Target, p53 and DNA damage-regulated protein 1 (Fungi incertae sedis): MEYIPILTERERLAEDILTNKQLAIDYDRTRNTNREALAKLKKEPLNSQKNVWVNLGDFFVKLEKDNVKTYIEKDQKNLEKEISSLRDTIKQKTMELEKLETGEIKKMKGFELRGITANDLYNITGVNKEFGFDE

Starting nanobody: QVQLQESGGGLVQAGGSLRLSCAASGSNFIIRIMGWYRQAPGKEREFVAAILMTGVLLYRDSVKGRFTISRDNAKNTVYLQMNSLKPEDTAVYYCAASISQRGRSSLYWGQGTQVTVSS

Predicted structure:
Amino acid sequence: MEYIPILTERERLAEDILTNKQLAIDYDRTRNTNREALAKLKKEPLNSQKNVWVNLGDFFVKLEKDNVKTYIEKDQKNLEKEISSLRDTIKQKTMELEKLETGEIKKMKGFELRGITANDLYNITGVNKEFGFDE
Amino acid sequence: QVQLQESGGGLVQAGGSLRLSCAASGSNFIIRIMGWYRQAPGKEREFVAAILMTGVLLYRDSVKGRFTISRDNAKNTVYLQMNSLKPEDTAVYYCAASISQRGRSSLYWGQGTQVTVSS
Repeated sequence: MEYIPILTERERLAEDILTNKQLAIDYDRTRNTNREALAKLKKEPLNSQKNVWVNLGDFFVKLEKDNVKTYIEKDQKNLEKEISSLRDTIKQKTMELEKLETGEIKKMKGFELRGITANDLYNITGVNKEFGFDE
Repeated sequence: QVQLQESGGGLVQAGGSLRLSCAASGSNFIIRIMGWYRQAPGKEREFVAAILMTGVLLYRDSVKGRFTISRDNAKNTVYLQMNSLKPEDTAVYYCAASISQRGRSSLYWGQGTQVTVSS
């Protein structure tokens, strides 16, 4: 068994996991911002206004209030699906990485490996708890 | 660093069509929102259209039904198909993108492309 192909696959999986976790963080922030926007649209002074200024991430736009509500509700529906899909993808890739590491450790017990380890994923643990990802 | 490159502007007769493109380039970035603003002489820059992270489309009321925004995620490119153009659509059109890098997002702008609609 060759070390180099296995280490490259571990690095690829680790990078995929980190990328998807970063995307999940971005989606969650948008979901929370949208929730706050919907709540504000129900209260004064926005409740009595026909047109409102909306912060869509970094985009600041003025739109009709009823259209804004519709766009945000549609976005919320899509975000729930995307976050759920990301959770599943992260869980699957994490399991694949653990299986690869477990098999690699078993075959390479007499050698010290330098490279990606469970400790290289340290920063992911905090995200797992926040988004409900299992370890 | 991330850059936005616009293309597709020009001169067109009223009732005509143009298609604008904007490509984002760089490394290690996530596009959250892409869209278009425009600025006519003597006026403030105004929102035209955007695509949200989830694919939701937003339009300024005055262009709804005439303009169509779309994107190609593989190319990090957004398109604005402008149909039934009116002299009032004459402006410099700017691509804008909300881009996340390392958990921080910023708004990026293109250089602008002139669209002129003659009567």

The site comprised two target strands, joined by a loop at G57 and D58, and the neighboring helices. Target F59 was surrounded by nanobody I33, Y37, A50, A96, S98 and L107, while target D58 accepted hydrogen bonds from S98 and S105 of CDR3. CDR2 lay against the target helix bearing Y71, K74, D75, N78 and L79, and also reached target Y27.

Numbering is sequential along each chain rather than by an antibody scheme, and residues belong to the nanobody unless assigned to the target. All structures and changes in binding were computed, and none was tested experimentally. Each variant was compared with its parent, the best design at that point.

The variant I33K/L57H/G103R ranked far worse than the starting nanobody. In the parent, I33 lay against target L56, G57 and F59, whereas L57 only grazed target Y71 and G103 had no lasting contact. The variant could not be placed reliably on the target. A charge in the nonpolar surroundings of position 33 was a plausible cause, although the mutations were not separated.

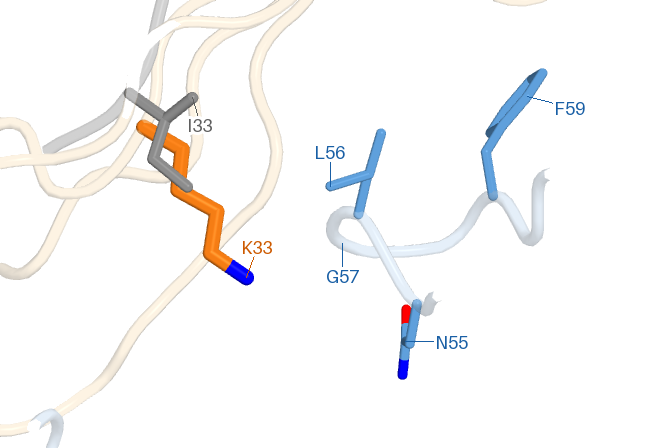
I33K beside target L56, G57 and F59, with the old side chain in gray, the new one in orange and target residues in blue. Dashes in these pictures mark polar contacts in a single prediction; only those that persist from model to model count as bonds in the text.

Predicted binding was greatly reduced by I30F/V56P/S105N. V56 had rested on target K74 and D75, S105 had hydrogen-bonded to target D58, and I30 had lightly touched target D26. No dependable complex emerged. Proline may have distorted CDR2, and the longer asparagine may have fitted poorly beside target D58.

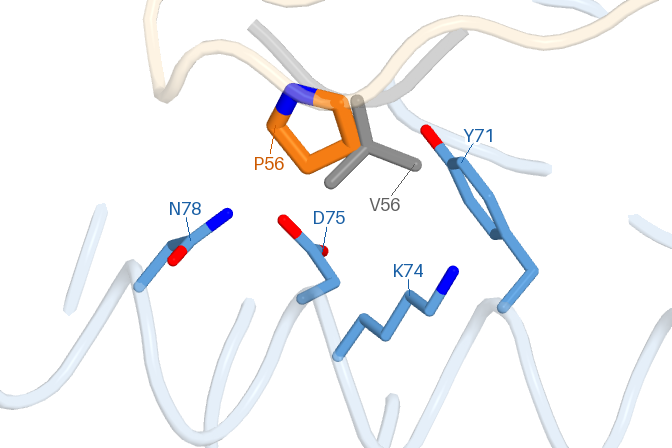
V56P with target Y71, K74, D75 and N78.

M53R was expected to enhance affinity and was carried forward. Methionine had contacted only target Y27; arginine kept that contact, hydrogen-bonded to the same tyrosine and reached target L23. Its long aliphatic stem and polar tip appeared to suit this mixed surface. Elsewhere, F47 gained contact with target F59, V56 met target Y71, and T54 formed a backbone hydrogen bond with target N78.

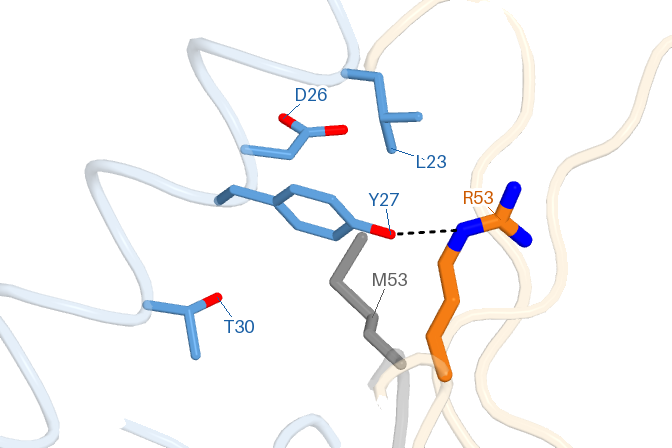
M53R with target L23, D26, Y27 and T30.

On the new parent, M34D/G35R/V56L was computed to be strongly unfavorable. M34 and G35 had sat at the edge of target F59, and V56 against target Y71, K74 and D75. The variant had no credible binding mode. Position 34 usually points into the nanobody core, where aspartate is costly, and arginine at 35 may have crowded target F59.

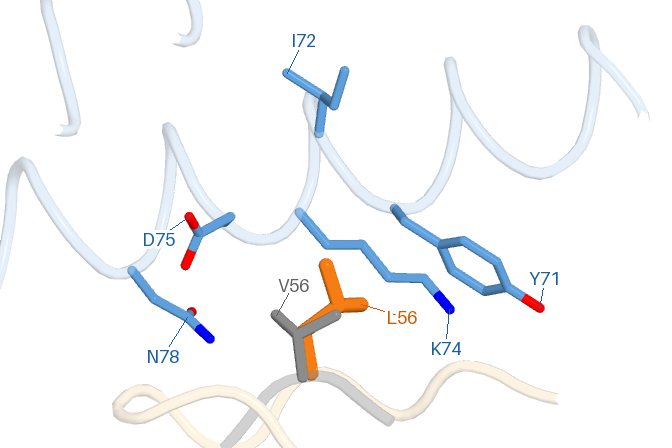
V56L, superimposed on the parent's pose, with target Y71, K74, D75 and N78.

L57W/S100H/L107K ranked far below the parent. L107 had lain against target D58 and F59, but lysine retained only the aspartate contact, without forming a salt bridge. W57 and H100 remained peripheral. The contact of L52 with target D75 and the hydrogen bond from S105 to target D58 also disappeared. Reduced hydrophobic cover for target F59 probably contributed.

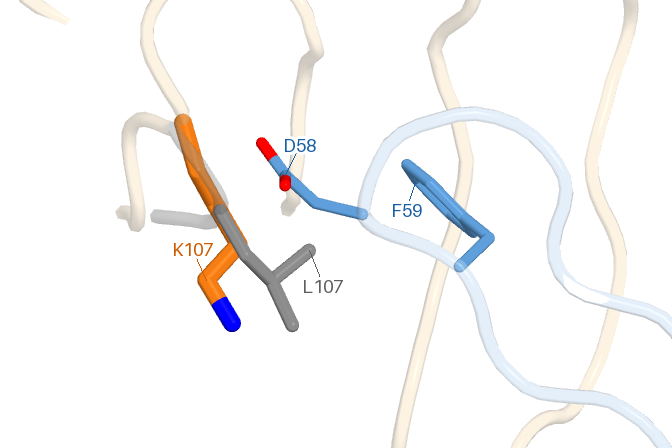
L107K with target D58 and F59.

A large reduction in affinity was predicted for Y59A/A96V/S105G. Glycine removed the hydroxyl that had bonded to target D58, while V96 still met target F59 and position 59 still brushed target L63 and Y71. Packing was also lost between F47 and target F59, L52 and target D75, and T54 and target N78. This suggested a general loosening that could not be assigned to one mutation.

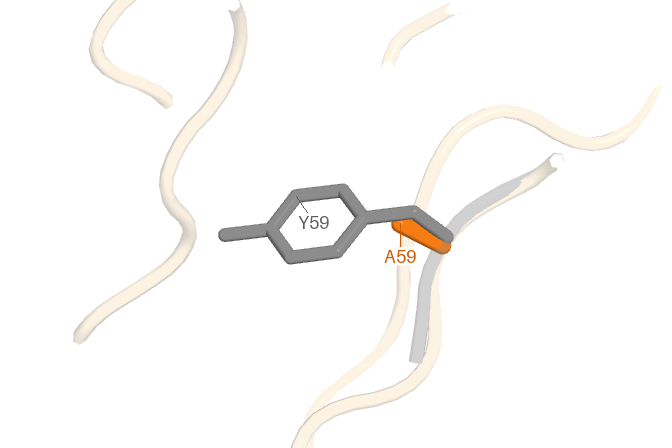
Y59A, with no target residue near enough to be drawn.

S106G reduced predicted binding. Both serine and glycine made only marginal contact with target D58, but the neighboring S105 lost its hydrogen bond to that residue. The effect was therefore probably indirect, with glycine making the loop too flexible to hold S105 in place.

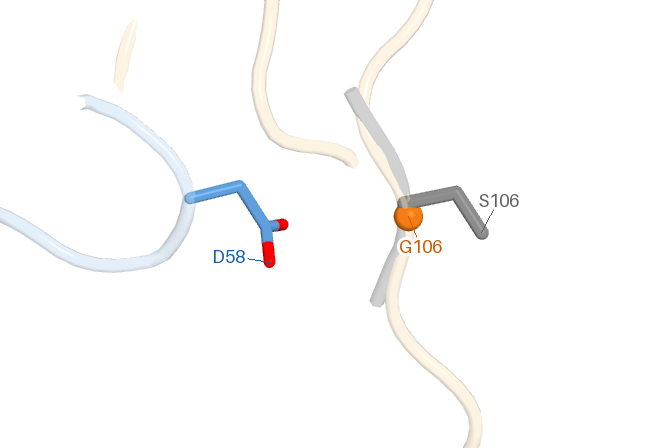
S106G beside target D58.

A96G was computed to be unfavorable. The alanine methyl group had rested on target F59, whereas glycine made no persistent contact, and F47 also lost its hold on that ring. Removing a single carbon apparently left a gap in the hydrophobic pocket.

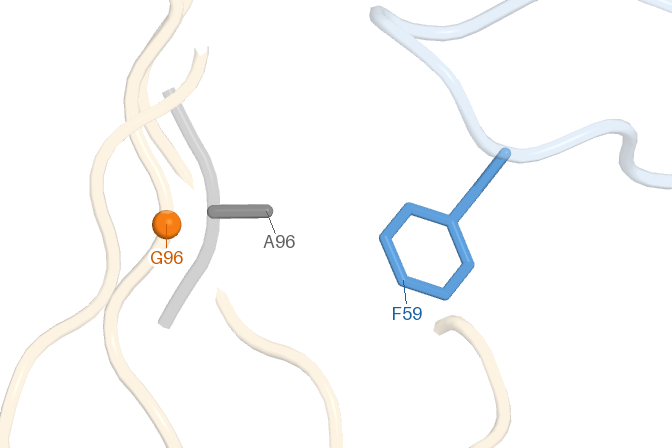
A96G beside target F59.

With S106R, predicted binding was essentially unchanged, and the parent was retained. Like serine, arginine only skimmed target D58, forming no salt bridge despite its opposite charge. The S105 hydrogen bond survived, consistent with position 106 supporting the loop more than engaging the target.

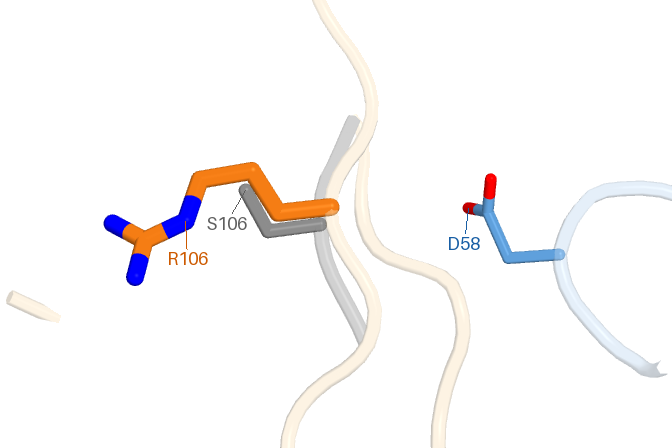
S106R beside target D58.

R32G/S100D/S105R was expected to reduce affinity sharply. R32 had bordered target T30, G57 and D58, S100 had bordered target D26, and S105 had bonded to target D58. None of the replacements kept a stable contact, so a positive charge at 105 did not substitute for the serine hydroxyl. The hydrogen bond from R53 to target Y27 was also lost, as was packing of T54 on target N78 and of L58 on target L56.

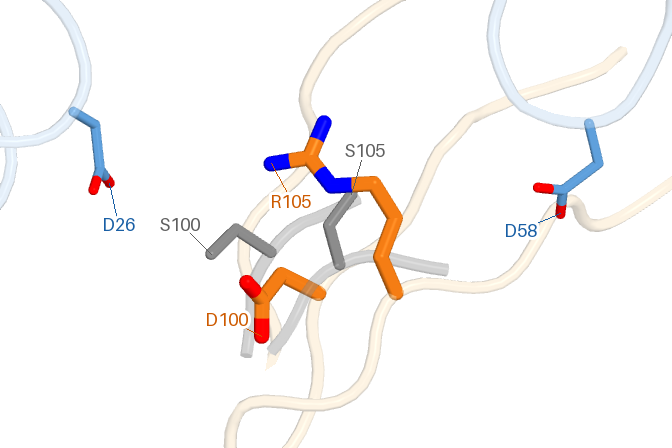
S105R and S100D with target D26 and D58.

A96Y ranked much worse than the parent. Alanine had fitted against target F59, but with tyrosine no reliable complex was obtained, presumably because the two rings competed for space. Together with A96G, this suggested that the pocket needed a small side chain here and had little room to spare.

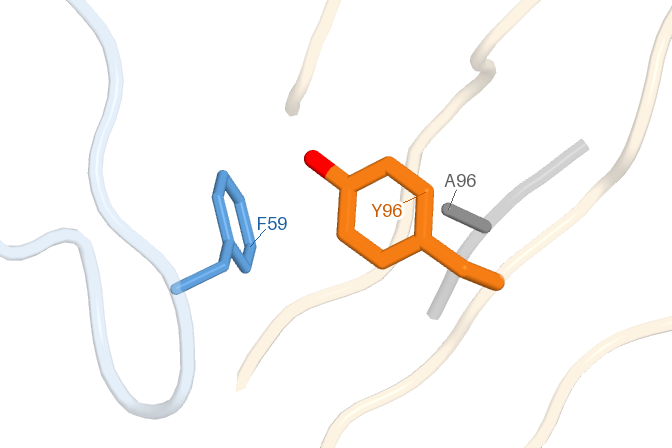
A96Y beside target F59.

Predicted binding fell with R32H/L52K/R53F. H32 gained packing and a hydrogen bond with target D26, and K52 added a salt bridge to target D75. However, F53 scarcely reached target Y27 and lacked arginine's hydrogen bond and its contact with target L23. S98 and S105 both lost their hydrogen bonds to target D58, and T54 exchanged packing on target N78 for target Y27. The new polar interactions apparently did not offset these losses.

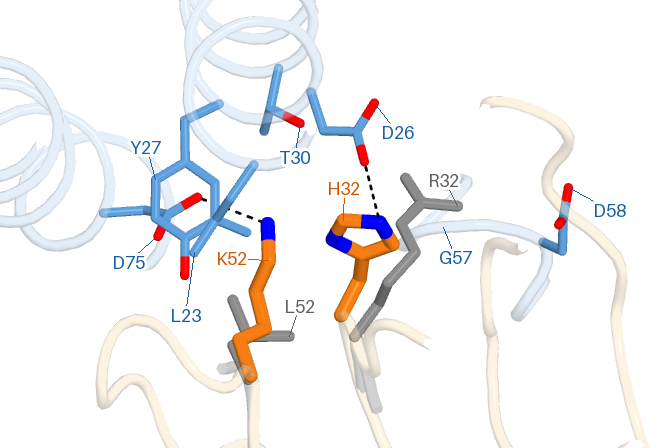
R32H and L52K with nearby target residues, including D26, D58 and D75.

G35W was computed to be highly unfavorable. Glycine had lain just within reach of target F59, and the tryptophan variant adopted no convincing bound arrangement. As in the variant containing G35R, a bulky side chain probably filled space needed by the target ring.

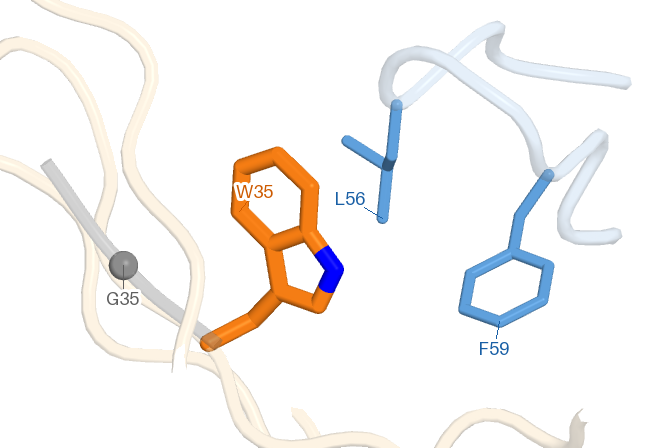
G35W with target L56 and F59.

L52F/L57P/R102D improved predicted binding, and all three mutations entered the parent. F52 kept leucine's contact with target D75 and extended to target Y71. P57 remained marginal to target Y71, and position 102 had no stable contact before or after. The added aromatic packing may have outweighed the loss of the T54 backbone hydrogen bond to target N78 and of the L58 contact with target L56. Effects of proline on backbone shape, or of the charge reversal, could not be excluded.

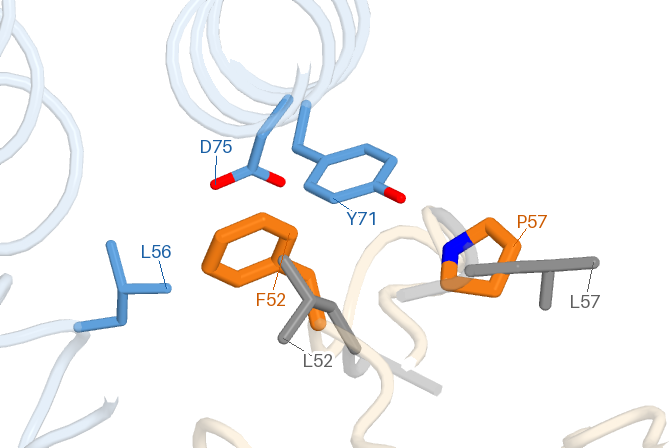
L52F and L57P with target L56, Y71 and D75.

L58I ranked better than this parent and was retained. Both isomers lay against target Y71, so the direct contact did not explain the gain. The backbone hydrogen bond between T54 and target N78 returned, however, suggesting that the β-branched side chain helped seat CDR2 along the helix.

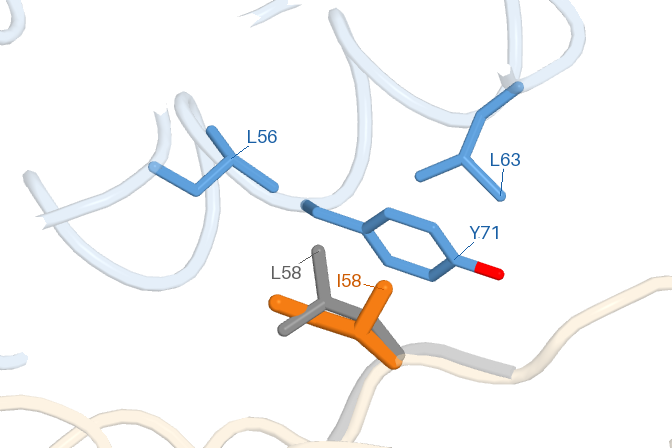
L58I with target L56, L63 and Y71.

F52L/R53M/S106R was expected to reduce affinity. L52 kept target D75 but lost target Y71, and M53 only grazed target L23 and Y27, without a hydrogen bond. Although I58 gained contact with target L56, packing that the parent had by then acquired was lost: I30 against target Q22 and L23, and R32 against target D26. R106 stayed at the fringe of target D58 and had been neutral alone, so the two reversions were the likelier cause.

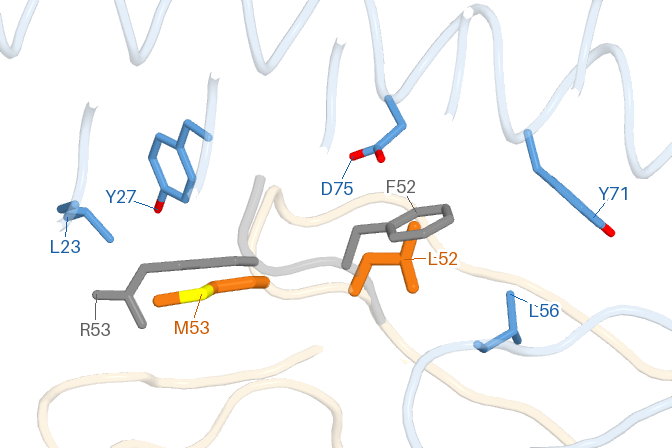
R53M and F52L with target L23, Y27, L56, Y71 and D75.

The best design carried L52F, M53R, L57P, L58I and R102D. It ranked far better than the starting nanobody, and its interface was modeled with confidence.

Final nanobody: QVQLQESGGGLVQAGGSLRLSCAASGSNFIIRIMGWYRQAPGKEREFVAAIFRTGVPIYRDSVKGRFTISRDNAKNTVYLQMNSLKPEDTAVYYCAASISQDGRSSLYWGQGTQVTVSS

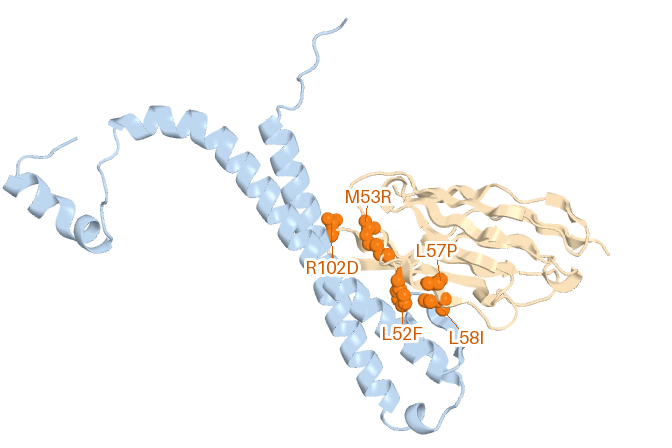
The final complex, with the target in pale blue, the nanobody in pale orange and side chains that differ from the start as orange spheres.

Overall, the predictions favored a close-fitting hydrophobic pocket for target F59, built from I33, Y37, F47, A50, A96 and L107, with G35 leaving room for the ring and Y37 bonding to the backbone of target F60. Target D58 was best served by short hydroxyl donors at 98 and 105. Along the helices, the preferred combination was an aromatic residue at 52 and isoleucine at 58 against target Y71, T54 and V56 around target D75, and a long hydrogen-bonding side chain at 53 against target L23 and Y27. I30 and R32 completed this edge, the latter through a salt bridge to target D26.

The predictions argued against bulk at 35 or 96 and glycine at 96 or 106. Less directly, because the evidence came from combined mutations, they also disfavored charge at 33 or 107 and replacement of S105. Placing positive residues near target D58 or D75 brought no predicted net benefit in the variants tried; the computed gains came with better contact along the helices while the pocket and the serine hydrogen bonds stayed intact.